The target was the flagellar protein FliT from Jeotgalibaca.

Target sequence: MDERIIRIKEMQKMTANWDGSAAQAQEVISHLKPLVVYLSTMEAVPYSPEEALLLQAIITKQQEMIAVLKVAKAEVATEMRAMNKKEALVKNYLYPRKQPTFVNHHL

Starting nanobody, numbered sequentially along the chain: EVQLVESGGGLVQAGDSLRLSCTASGRTFGNYMVAWFRQAPGKEREFVSVIIPVVGTTDYADSVRGRFSISADSAKNTVYLQMNSLKPEDTAVYYCAVDPNLLLLGPDKEDKYTHWGQGTQVTVSS

The two are predicted to dock like this:
Amino acid sequence: MDERIIRIKEMQKMTANWDGSAAQAQEVISHLKPLVVYLSTMEAVPYSPEEALLLQAIITKQQEMIAVLKVAKAEVATEMRAMNKKEALVKNYLYPRKQPTFVNHHL
Amino acid sequence: EVQLVESGGGLVQAGDSLRLSCTASGRTFGNYMVAWFRQAPGKEREFVSVIIPVVGTTDYADSVRGRFSISADSAKNTVYLQMNSLKPEDTAVYYCAVDPNLLLLGPDKEDKYTHWGQGTQVTVSS
């Protein structure tokens, strides 16, 4: 019981100290995982009102961090597609192959 | 070890309401993320709704949002799914499932959940 509240306070501190960045969000979530798993192995006594308040704050921050990570992941995927397109164009320019250029007119 | 029993299924007509119950034994729902899933004949099991009873956070699949409501009664260690304005496409076996990890990653993914009930049949005639 005392150990459970100590772990929940540790988790809340981690999430409260998040700087709002995607990089730190990934780091915070990776450090949260073992604590959440450990918490789930503890005695199944109902959470106290104090524990529930802390858990609510933690869950709210998780939602925010997940949202930031989704945006950042989408931006990286867009940049990777753009880099792959540029790389293909350079290869075709240096080593031309007589391929038709398609602009969605038959795809 | 947690054991889950669903109840409240049955045969109803389109437009009717029905309330499903999921009662836990062995451990309290207050320490779990609790979800409902359903599986229609010949289809994959799909997410319906989730609740985190300790904080009251809920979410729903788009197909049921506004018609279904999930709630918890900690005194009875029971989670409810109130199903209003039922449609024939709601016909399925409904399962409750729990996960002791209160991480929000993938609440709609069936492999997140560690314990499942046996299911209760809901049939909605047109």

All structures and effects on binding described here were computational predictions, and none was measured.

## Round 1: N101L

N101, in the binder's CDR3, rested against target V36. Binding-wise, the N101L variant was predicted to be impaired and was set aside. Leucine still touched V36 but found no new partner, so a hydrophobic side chain brought no evident gain. The contacts did not explain the decline.

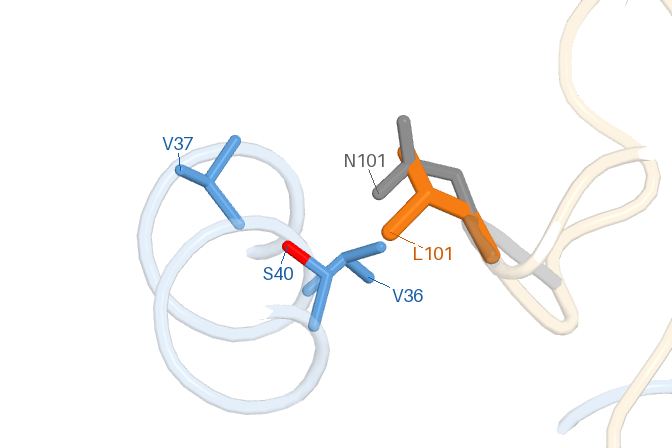
N101L beside target V36, V37 and S40, with the old side chain gray, the new one orange and target residues blue. Each close-up shows one of several predicted models, with close polar atoms joined by dashes; the text counts only contacts that most of the models share.

## Round 2: V55G

Binder V55, in CDR2, lay against L55, Q56 and I59 of a target helix. Under V55G, predicted binding was much worse, and the mutation was discarded. The complex could not be modelled with confidence. Glycine may have both removed useful surface and made the loop too flexible.

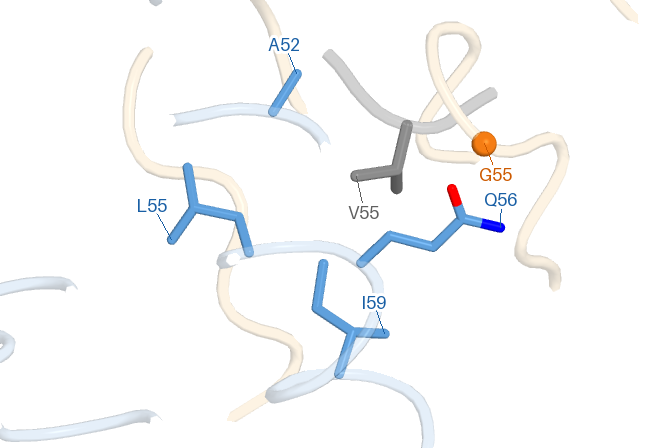
V55G with target A52, L55, Q56 and I59.

## Round 3: G30E+V55I+T57S

Besides V55, this round changed binder G30 in CDR1, which grazed target Y47, and binder T57 in CDR2, which grazed target I59 and Q63. The variant was predicted to associate far less readily than the parent sequence, which was retained. No reliable binding arrangement emerged, and the loss could not be assigned to any one mutation.

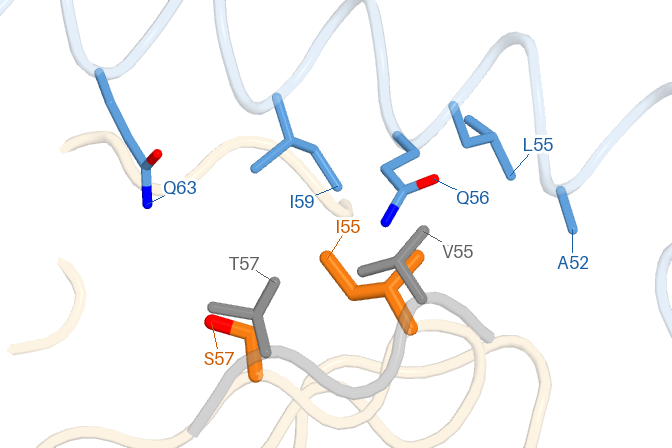
V55I and T57S with target A52, L55, Q56, I59 and Q63.

## Round 4: L103F

Binder L103, in CDR3, contacted target K33 and V36. Given L103F, predicted binding rose, and the variant became the parent sequence. Phenylalanine kept those partners and also reached target I29 and L32. Its broad ring probably covered this largely hydrophobic patch more fully than leucine could.

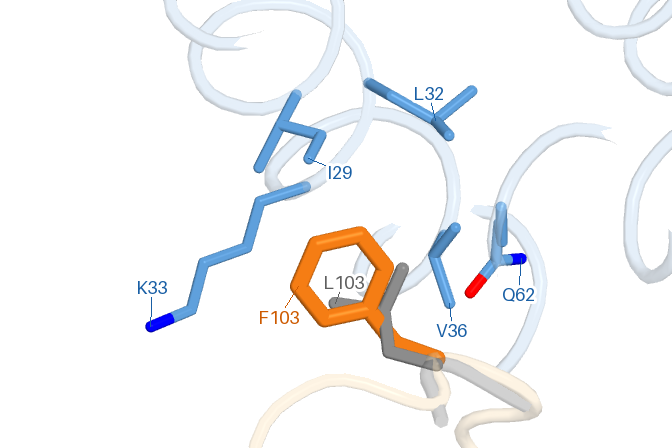
L103F with target I29, L32, K33, V36 and Q62.

## Round 5: G30N

Binder G30 had only a glancing contact with target Y47. In binding terms, the G30N variant was predicted to be improved, and the mutation was carried forward. Asparagine settled against target P46 and Y47 and formed a hydrogen bond to the Y47 backbone. A compact amide plausibly suited this loop, where main-chain polar groups were accessible.

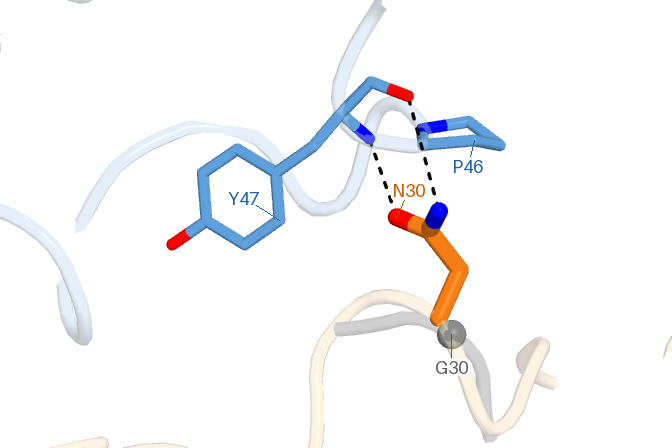
G30N with target P46 and Y47.

## Round 6: R27F+V54L+L102I

Binder R27 in CDR1 touched target A44, V54 in CDR2 touched target Y47 and A52, and L102 in CDR3 brushed target V36, Y47, L55, I59 and Q62. Under these mutations, computed binding was much worse, so the parent sequence stood.

The binder shifted on the target. Its F27 had no stable partner, L54 kept the valine's contacts, and I102 met target I59. Binder F103 gained target M11, L39 and L55, but binder T28 and N30 left target P46, and the hydrogen bond from N30 disappeared. The loosened CDR1 probably outweighed the added packing, although no single mutation could be blamed.

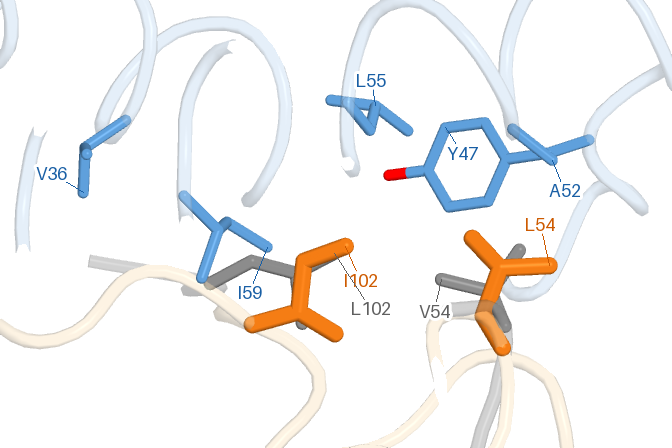
V54L and L102I with target V36, Y47, A52, L55 and I59.

## Round 7: N31V+P100A+L105F

Binder N31, in CDR1, hydrogen-bonded to the backbone of target V45 and lay against target Y47. In CDR3, P100 met target S40 and L105 met target I66. The variant was predicted to associate much less readily than the parent sequence and was rejected. Its placement on the target was uncertain. Valine lacks a hydrogen-bonding side chain, alanine lacks proline's rigidity, and phenylalanine adds bulk, so any of these could have contributed.

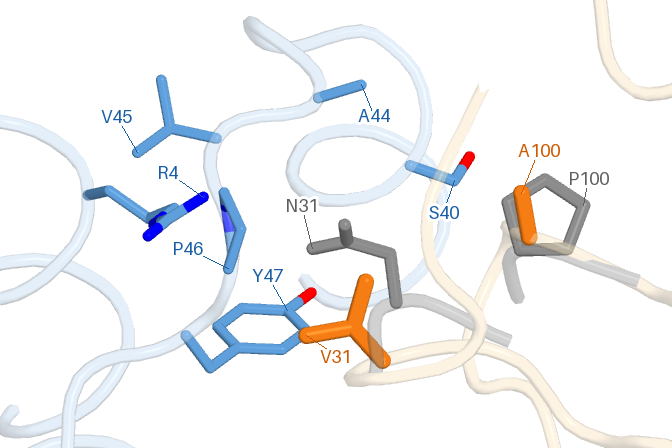
N31V and P100A, overlaid on the parent sequence's pose, with target R4, S40, A44, V45, P46 and Y47.

## Round 8: I52F

Binder I52, in CDR2, made a hydrophobic contact with target I59. With I52F, predicted binding dropped sharply, and isoleucine was kept. No dependable model of the complex was obtained. The rigid ring may have been too large for the space against this helix.

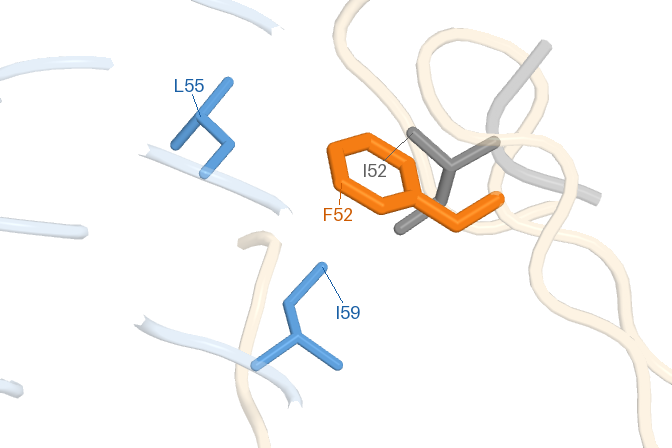
I52F with target L55 and I59.

## Round 9: F103Y

In the parent sequence, binder F103 contacted target I29, L32, K33, V36 and Q62. The F103Y variant was predicted to be impaired in binding and was not adopted. Tyrosine lost L32 and Q62, while binder N101 gained contact with target V36. The added hydroxyl probably fitted poorly in these mostly nonpolar surroundings and displaced the ring.

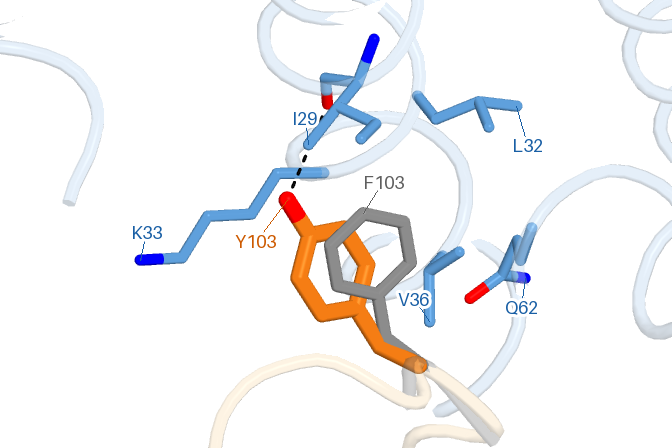
F103Y with target I29, L32, K33, V36 and Q62.

## Round 10: V55D+D99T+L104E

Binder V55 touched target L55, Q56 and I59. In CDR3, D99 had no consistent target partner, whereas L104 lay against target I59, Q62 and Q63 and hydrogen-bonded to Q62 through its own backbone. Under V55D+D99T+L104E, predicted binding was far better, and the variant became the parent sequence.

Binder D55 retained target Q56 and I59, while neither T99 nor E104 engaged the target steadily. Elsewhere, binder N31 gained a hydrogen bond to the backbone of target E43, binder Y32 met E43, and the backbone of binder V54 hydrogen-bonded to target Q56. Binder N30 gave up its packing and hydrogen bond at target P46 and Y47. The benefit thus seemed indirect, arising as the loops resettled, and could not be credited to one mutation.

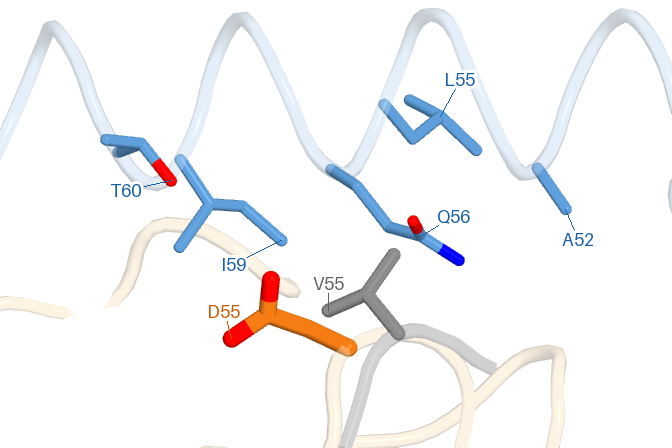
V55D with target A52, L55, Q56, I59 and T60.

## Round 11: N30Y

Binder N30 now only skimmed target Y47. The N30Y variant was predicted to associate far less readily than the parent sequence, so asparagine stayed. Tyrosine merely brushed target Y47 and A52. These faint contacts did not account for so large a loss, though the bulky ring may have disturbed CDR1.

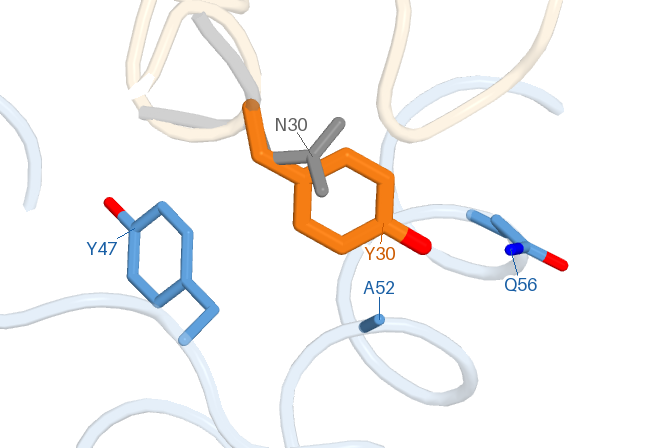
N30Y with target Y47, A52 and Q56.

## Round 12: P100Y

Binder P100 sat against target S40 and E43. Given P100Y, modelled binding fell steeply, and the mutation was dropped. Tyrosine kept S40 and reached target V36 but lost E43. Proline probably provided both a compact fit and a backbone constraint that helped shape CDR3.

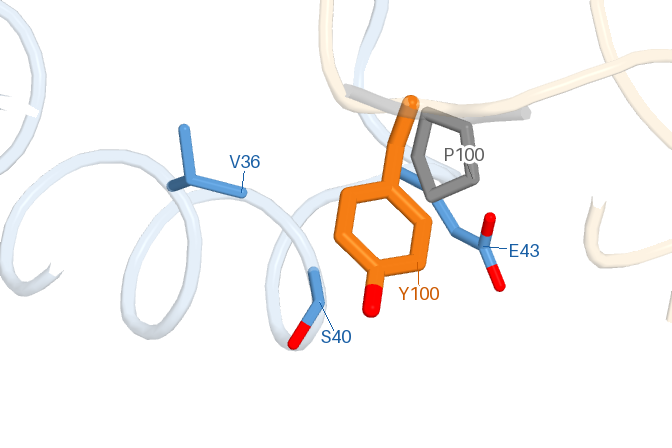
P100Y with target V36, S40 and E43.

## Round 13: F103M

By this stage, binder F103 nestled among target L32, V36, L55, I58, I59 and Q62, with a hydrogen bond from its backbone to Q62. Binding-wise, the F103M variant was predicted to be impaired, and phenylalanine was retained. Methionine preserved the hydrogen bond but packed only against V36 and Q62. Hydrophobicity alone was apparently insufficient, since the slender chain could not fill the site as the ring had.

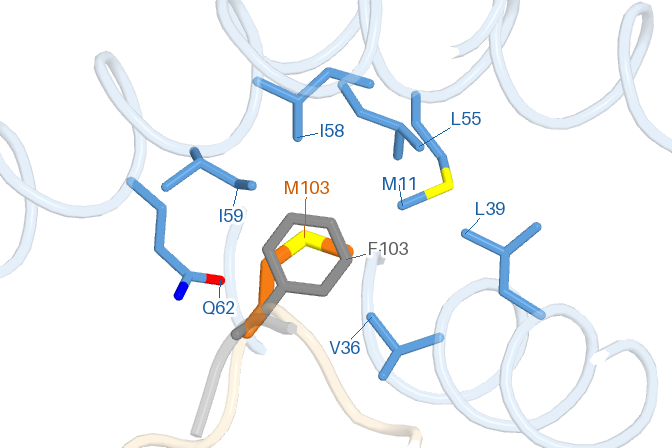
F103M with target M11, V36, L39, L55, I58, I59 and Q62.

## Round 14: I52L

Binder I52 still rested on target I59. Under I52L, predicted binding was essentially unaffected, and the parent sequence was left unchanged. Leucine maintained the contact, although binder D55 lost its own with I59. Taken with I52F, this suggested that side-chain size mattered more here than the branching pattern.

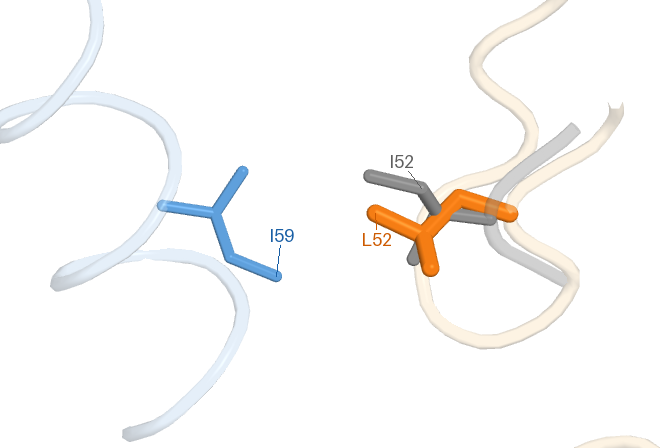
I52L with target I59.

## Round 15: N31D+V54F+H115R

Binder N31 hydrogen-bonded to the backbone of target E43 and V45 and touched E43 and Y47. Binder V54 met target A52 and bonded through its backbone to target Q56, while H115 in CDR3 grazed E43. The variant was predicted to associate much less readily than the parent sequence and was discarded. It could not be positioned reliably. Aspartate cannot donate hydrogen bonds as asparagine does and might have repelled E43, while phenylalanine might have crowded A52, but the mutations were not tested separately.

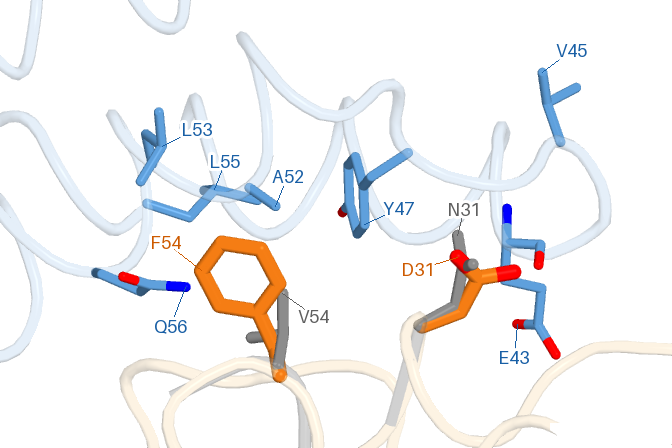
V54F and N31D, overlaid on the parent sequence's pose, with target E43, V45, Y47, A52, L53, L55 and Q56.

## Round 16: Y32Q

Binder Y32, in CDR1, both packed against target E43 and hydrogen-bonded to it. With Y32Q, predicted binding dropped markedly, and tyrosine was kept. Glutamine preserved a hydrogen bond but not the packing. Binder N30 regained its bond to the backbone of target Y47, but binder D55 lost target I59 and binder F103 lost target L55. The ring therefore seemed to help seat the other loops as well.

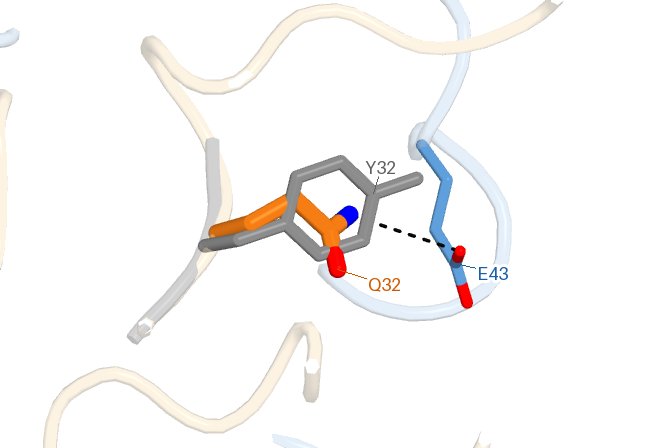
Y32Q with target E43.

## The final design

The best design was that of round 10, carrying G30N+V55D+D99T+L103F+L104E. It was predicted to bind far better than the starting nanobody, with a confidently modelled interface.

Final sequence: EVQLVESGGGLVQAGDSLRLSCTASGRTFNNYMVAWFRQAPGKEREFVSVIIPVDGTTDYADSVRGRFSISADSAKNTVYLQMNSLKPEDTAVYYCAVTPNLFELGPDKEDKYTHWGQGTQVTVSS

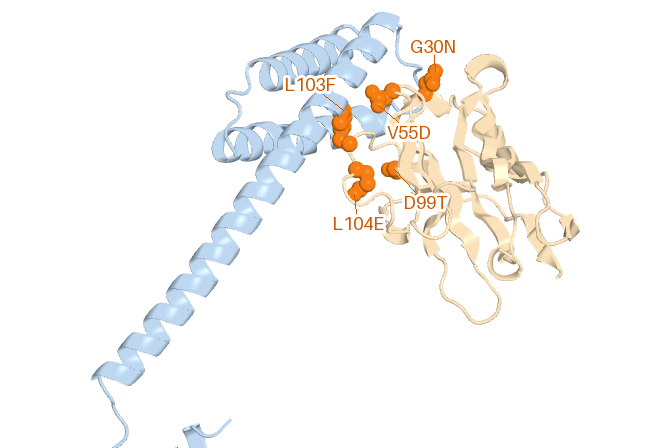
The final complex, with the target pale blue, the binder pale orange and side chains that differ from the start as orange spheres.

## What the predictions favored

On the target's helices, the predictions favored phenylalanine at binder position 103, filling the site among target L32, V36, L55, I58 and I59 better than tyrosine or methionine. Beside it, a medium-sized aliphatic residue at binder 52 suited target I59, and binder L105 covered target Q62 and I66. Binder V54 and D55 engaged target Q56, with the acidic D55 and E104 supported only in combination with T99.

Around the target loop from E43 to Y47, the preferred binder residues were polar: N31 for backbone hydrogen bonds, Y32 for both bonding and packing at E43, and R27, which formed a salt bridge with E43 but was never varied alone. A compact asparagine was favored at binder 30, and proline at binder 100.

The predictions argued against aromatic bulk at binder positions 30, 52 and 100, glycine at 55, leucine at 101 and glutamine at 32. Added hydrophobic surface appeared useful only where the target offered a matching site and the CDR1 contacts were preserved.